User: The target is a YciI family protein from Acaricomes phytoseiuli, and the site is a helical patch on its surface.

Target sequence: MSFYAVEYSYSPSTAEPRANQRPEHLAWLQEHEKAGNLLASGRYATDSGALLIWKAQDESALRGLLDQDPYAHSQLIHALRIEEWLPTLGPFDSSGSA

Starting minibinder, 88 residues: NLDAPLSEEEEVEPVLRLRKLAREVAAEMGFDVSDPGLFGEIMRRIRREAEEQGSFRRYVRRVVGSPRPEEILREMLEAVRREMEAAQ

Structure prediction before any mutation:
Amino acid sequence: MSFYAVEYSYSPSTAEPRANQRPEHLAWLQEHEKAGNLLASGRYATDSGALLIWKAQDESALRGLLDQDPYAHSQLIHALRIEEWLPTLGPFDSSGSA
Amino acid sequence: NLDAPLSEEEEVEPVLRLRKLAREVAAEMGFDVSDPGLFGEIMRRIRREAEEQGSFRRYVRRVVGSPRPEEILREMLEAVRREMEAAQ
């Protein structure tokens, strides 16, 4: 299991459909949070994107999960960046009890 | 912030309930809901069908507010199954 930083970039042109479909997007995120796959999620204050922290077996498994985001289904994500993330502090280490 | 909109969590809960019920009914109908790709496709098709009939938000409210939500979902999932079989 590895940690990944996932960055969504949003176009201003999709602001309205993103707002309309946000409950579906958040429901999907909450299911993954409950399952322990999603550790943190936050939209940038400028609404230009979001940062998500995921736990997955590898990048291929992670991309399989991200493909099921309702935002991905509706093509509302302008760009996607995935980086393996090596946490130093916080409740993210593999031996943590949090 | 007193001027902030109502909590997004309050708008999300009916969708979470719909997704939970859809998983349960789809499993009863023989879909392999343990496959996240298949469940994702089922939900995408439910959304599409609901939008063609009016809106997904309205469909969610109809299902969650019904005394027999499983019957409403089964009707939708039969339509989804026919559509998926026709696409083979």

How do they meet?

Model: Every structure and binding effect here is computed, not measured. The binder's first helix lays Val12, Val15 and Leu16 around target Ala27, flanked by salt bridges from binder Glu8 to target Arg22 and from binder Arg19 and Arg23 to target Glu31. Arg47 on the binder's second helix and Phe56 on its third converge on target Glu24. This design is the first baseline, and only a mutant that ranks higher replaces it.

User: What happens with the binder changes L16R, G37Y and E41K?

Model: The mutant ranks lower. Leu16 rests against target Ala27, Gln30 and Glu31, whereas arginine hydrogen-bonds to Gln30, and the pose shifts. Position 37 still grazes target Gln68, while position 41 no longer does. Lost nonpolar packing may be the cost, though no change is isolated.

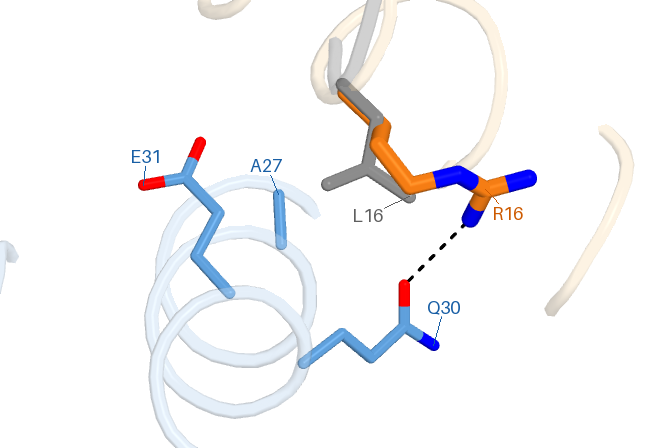
L16R beside target Ala27, Gln30 and Glu31, with the old side chain gray, the new one orange and target residues blue. Dashes in these pictures mark polar contacts in a single prediction; the text goes by what most predictions agree on, which may be fewer bonds.

User: And E9M?

Model: Predicted binding is far weaker. Glu9, on the first helix, has no lasting target contact, but methionine meets target Glu7, Ser9, Ala79, Leu80 and Arg81 in a different pose. An exposed hydrophobic side chain may encourage a competing arrangement.

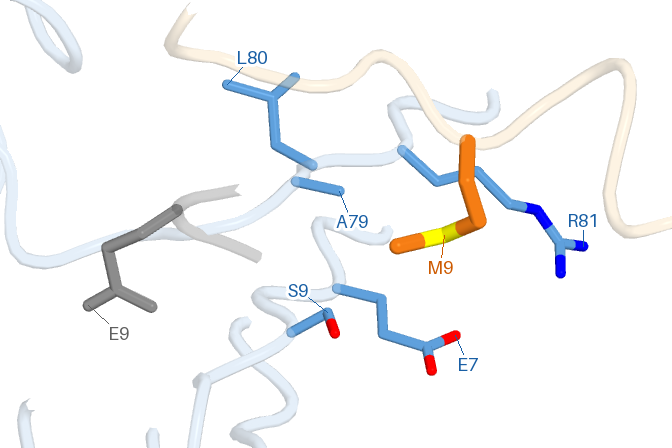
E9M with target Glu7, Ser9, Ala79, Leu80 and Arg81, the old binder overlaid on the new pose.

User: What about R19F, R47L and F56L?

Model: Computed binding goes down sharply. The changes remove the arginines pairing with target Glu31 and Glu24, plus the ring against Glu24. Lost charge pairing is a plausible cause, but no reliable pose emerges to show new contacts.

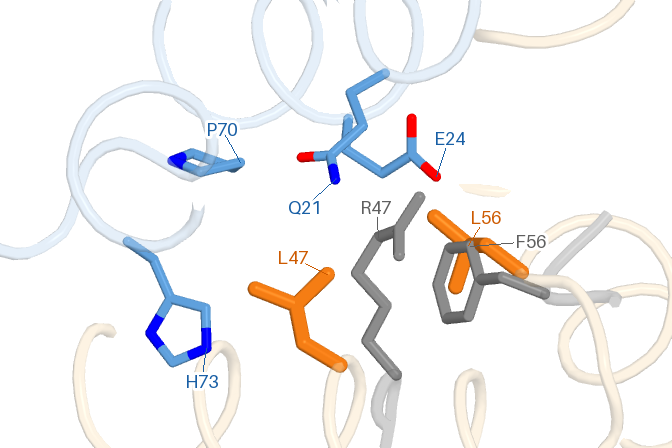
R47L and F56L near target Gln21, Glu24, Pro70 and His73.

User: How do L38I, E49R and R68S fare?

Model: This mutant ranks higher and becomes the baseline. Positions 38 and 49 lie in the binder's second helix and 68 in a loop. None touches the target steadily before or after, so contacts don't explain the gain.

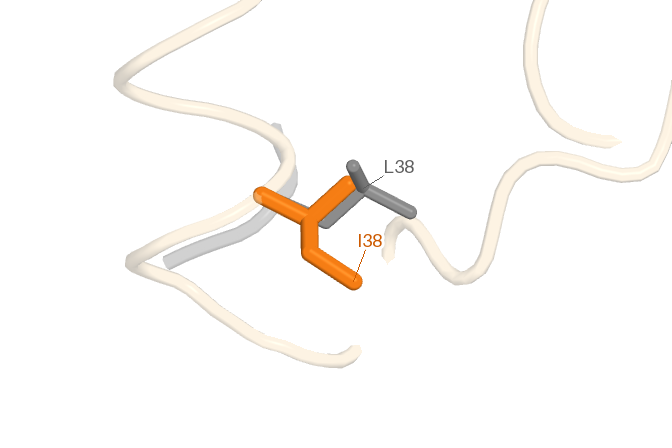
L38I, with no target residue near enough to draw.

User: What do L16M, R23N and R47H do?

Model: They are predicted to be very damaging. Met16 keeps leucine's contacts and adds target Lys34. However, Asn23 loses the salt bridge to target Glu31, and His47 trades the bridge to target Glu24 for a hydrogen bond while leaving Gln21. These acidic target residues probably prefer long, positive partners.

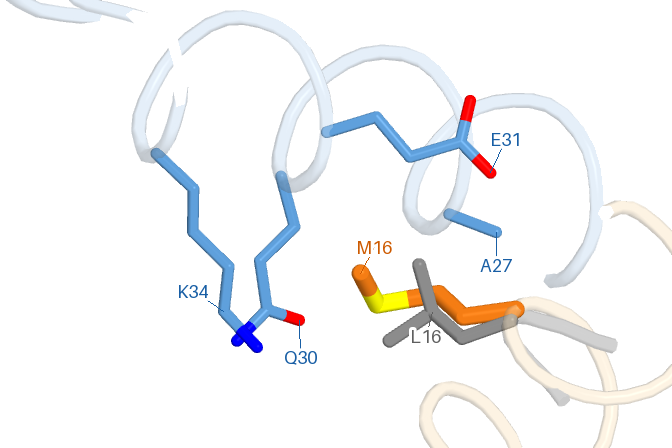
L16M among target Ala27, Gln30, Glu31 and Lys34.

User: And L16H, G40L and E41S?

Model: The mutant ranks far lower. His16 only brushes target Ala27 and Glu31, and Ser41 loses a faint contact with target Gln68. Binder Leu40 now leans on target Gln68 and His73, and binder Pro36 on Gln68, but that apparently cannot replace leucine's fit at 16.

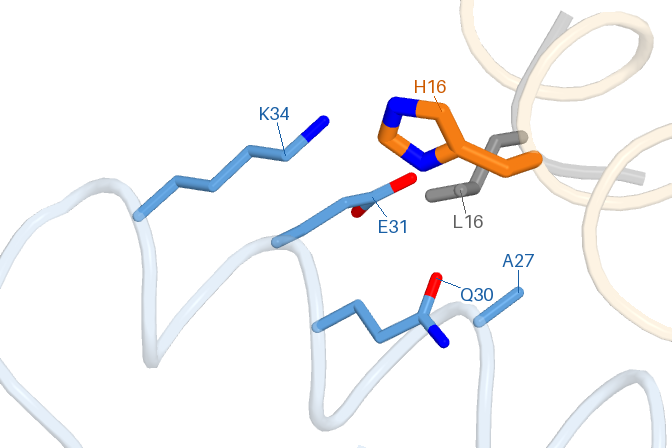
L16H facing target Ala27, Gln30, Glu31 and Lys34.

User: What follows from L16D, R44I and F56G?

Model: Predicted binding is much weaker, with no dependable pose. Aspartate brings negative charge near target Glu31, isoleucine replaces the arginine lying against target His73, and glycine removes the ring at target Glu24 and may loosen its helix. Any of these could contribute.

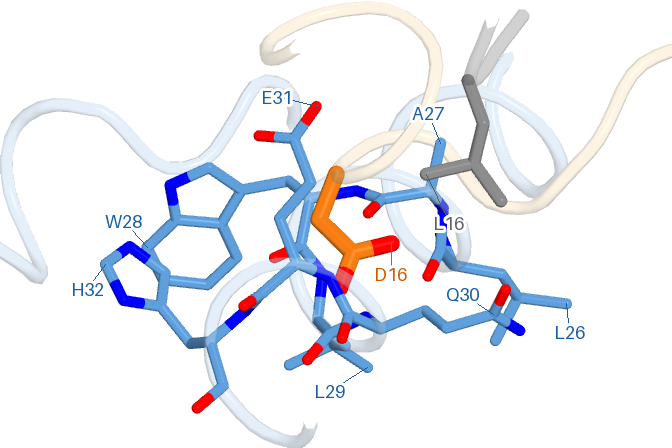
L16D overlaid on the earlier pose, beside target residues Leu26 through His32.

User: What about F56R alone?

Model: It is predicted to be very harmful. Phe56 lies against target Glu24, and with arginine the binder finds no convincing placement. A positive charge might seem suited to glutamate, but this spot appears to need the ring, perhaps also to support the binder's fold.

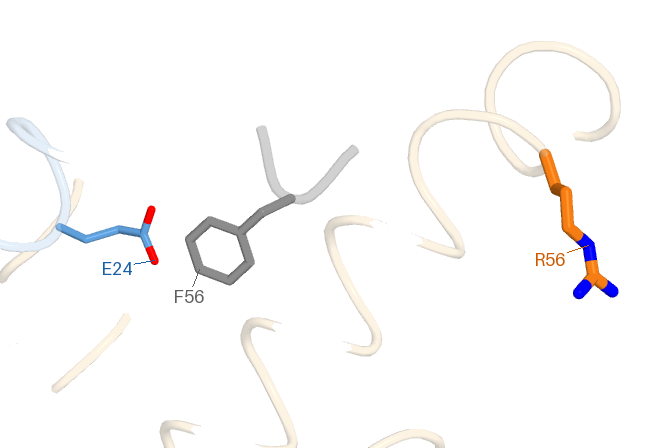
F56R overlaid on the earlier pose, next to target Glu24.

User: And F31Y?

Model: Computed binding goes up, and the change joins the baseline. This binder loop residue gains a hydroxyl but has no stable target contact in either form. Elsewhere, binder Pro36 now meets target Leu65, suggesting an indirect effect on how the second helix sits.

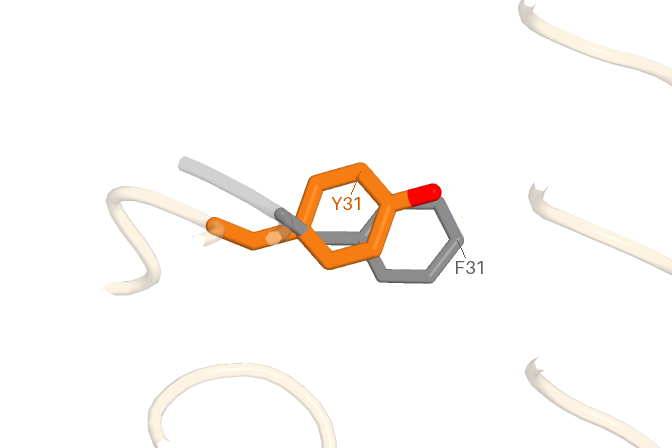
F31Y, with no target residue within drawing range.

User: How about R47N, F56N and R57L?

Model: That mutant ranks far lower. All three positions disengage: 47 from target Gln21 and Glu24, 56 from Glu24, and 57 from a light touch on target Asn20. Binder Val15 picks up target Pro23, but short, neutral asparagines seem poor substitutes for a salt bridge and a ring.

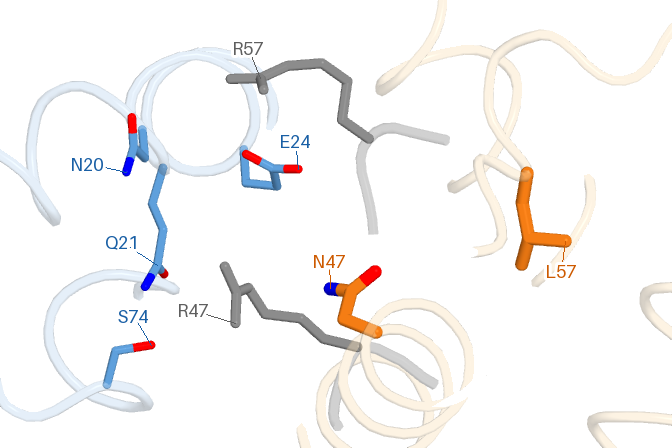
R47N and R57L near target Asn20, Gln21, Glu24 and Ser74.

User: What do P14A, L18H and S68N do?

Model: Predicted binding is stronger, so all three enter the baseline. Neither the old nor the new residues hold a target contact. Replacing proline with alanine may steady the first helix, but that cannot be separated from His18 in the same helix or Asn68 in the loop.

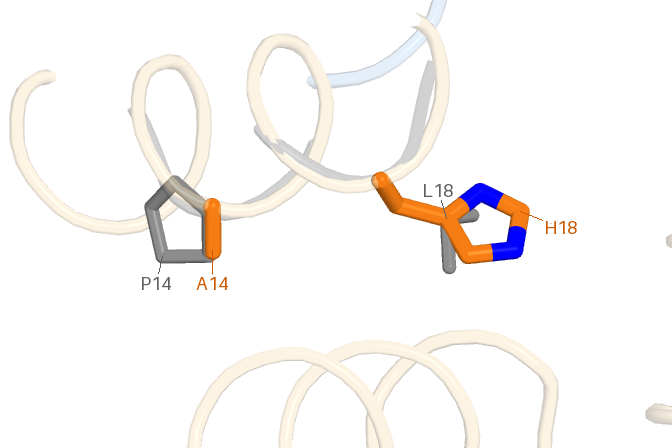
P14A and L18H, with no target residue close enough to show.

User: And G40A, R47V and F56V?

Model: Together they are predicted to be highly damaging. Ala40 meets target Gln68 and Val56 still reaches target Glu24, but Val47 loses the salt bridge. Binder Val12 leaves target Pro23, and binder Pro36 leaves target Leu65. New hydrogen bonds, from binder Glu51 to target Gln21 and binder Arg57 to the target's Ala19 backbone, apparently fail to compensate.

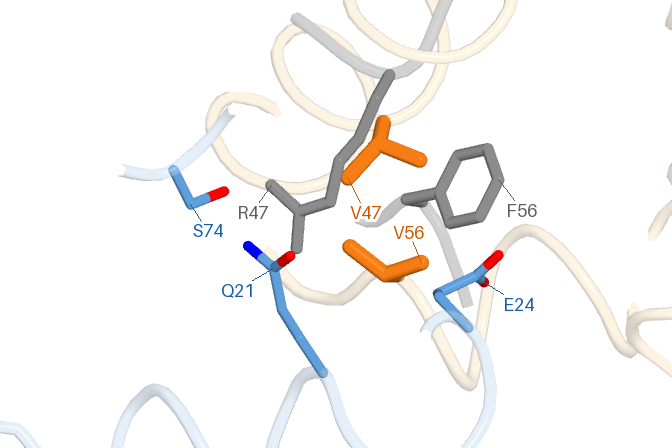
R47V and F56V beside target Gln21, Glu24 and Ser74.

User: What happens with V12K?

Model: It is predicted to be tolerated, ranking about level, so the baseline keeps valine. Lysine gives up target Pro23, retains Leu26 and Ala27, and hydrogen-bonds to Gln30. Its hydrocarbon stem probably stands in for valine while its tip finds a polar partner.

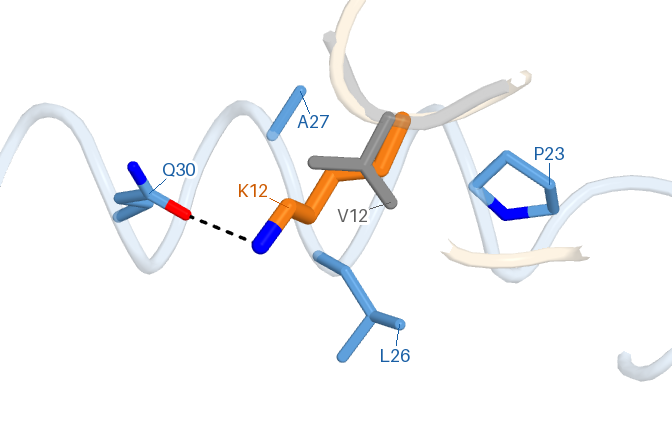
V12K with target Pro23, Leu26, Ala27 and Gln30.

User: How do E8P, P36S and F56A fare?

Model: Computed binding goes down steeply. Pro8 loses glutamate's salt bridge to target Arg22 and its contact with Leu26. Ser36 leaves target Leu65, which binder Asp35 now touches. Ala56 falls short of target Glu24, and binder Arg47 also stops packing there. The cost may be shared among these losses.

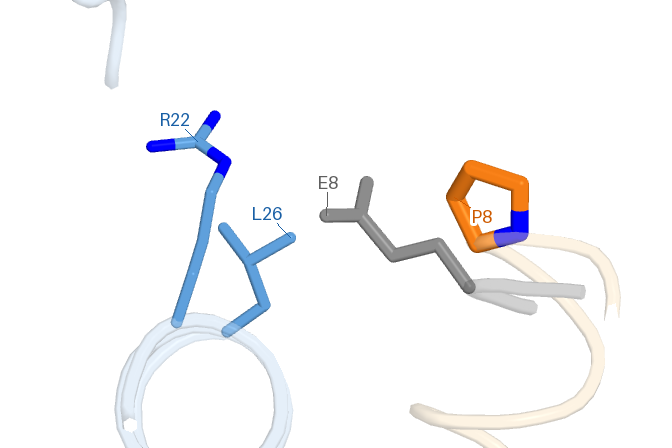
E8P near target Arg22 and Leu26.

User: What about V12L, R23K and G37S?

Model: The mutant ranks lower. Leu12 keeps target Leu26 and Ala27 but cedes Pro23 to binder Val15, and position 37 still skims target Gln68. Lys23 loses the bridge to target Glu31, and binder Glu8 stops packing against target Arg22. Arginine's reach at 23 may matter beyond its charge.

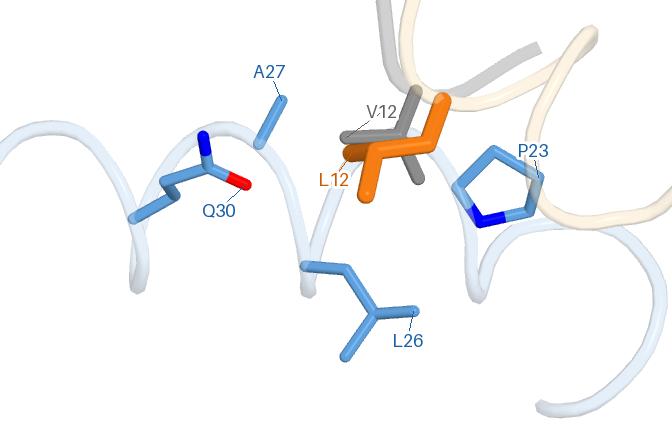
V12L beside target Pro23, Leu26, Ala27 and Gln30.

User: And E11K?

Model: It is predicted to be harmless but no real gain, so the baseline stands. Both side chains rest on target Pro23 from the first helix, suggesting that their carbon stems matter more than their charge.

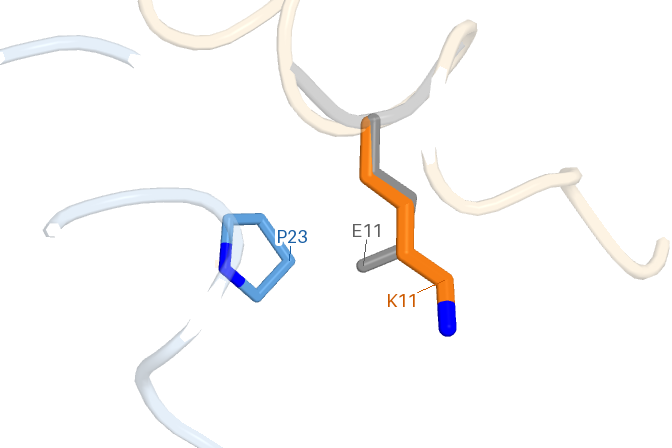
E11K against target Pro23.

User: Which design is best overall?

Model: The one carrying P14A, L18H, F31Y, L38I, E49R and R68N, the last by way of serine. It ranks far higher than the start, with a confidently predicted interface, although none of these residues steadily contacts the target.

Final sequence: NLDAPLSEEEEVEAVLRHRKLAREVAAEMGYDVSDPGIFGEIMRRIRRRAEEQGSFRRYVRRVVGSPNPEEILREMLEAVRREMEAAQ

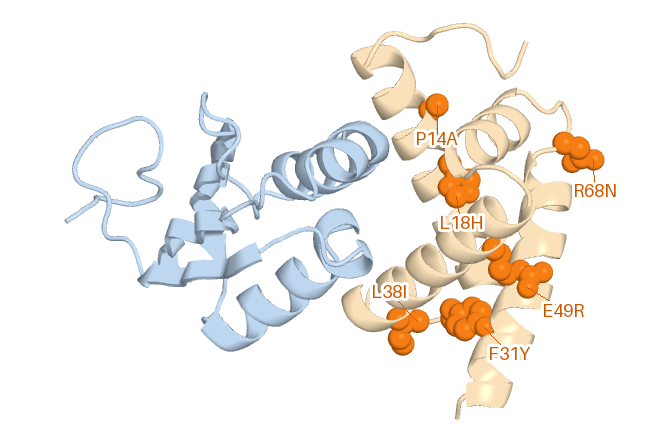
The final complex, with the target pale blue, the binder pale orange and side chains that differ from the start as orange spheres.

User: So what does this target want from a binder?

Model: The predictions favor a nonpolar strip bordered by complementary charges. Binder Val12, Val15 and Leu16 cover the surface around target Ala27. Binder Glu8 pairs with target Arg22, binder Arg19 and Arg23 with target Glu31, and binder Arg47 with target Glu24, alongside the aromatic binder Phe56. Binder Pro36 and Arg44 add packing on target Leu65 and His73.

Lysine is tolerated at binder positions 11 and 12. The predictions disfavor methionine at 9, arginine at 56 and, on evidence from combined changes only, smaller residues at 56, polar residues at 16 and loss of the bridging arginines. They favor preserving this interface while refining the helices and loops behind it.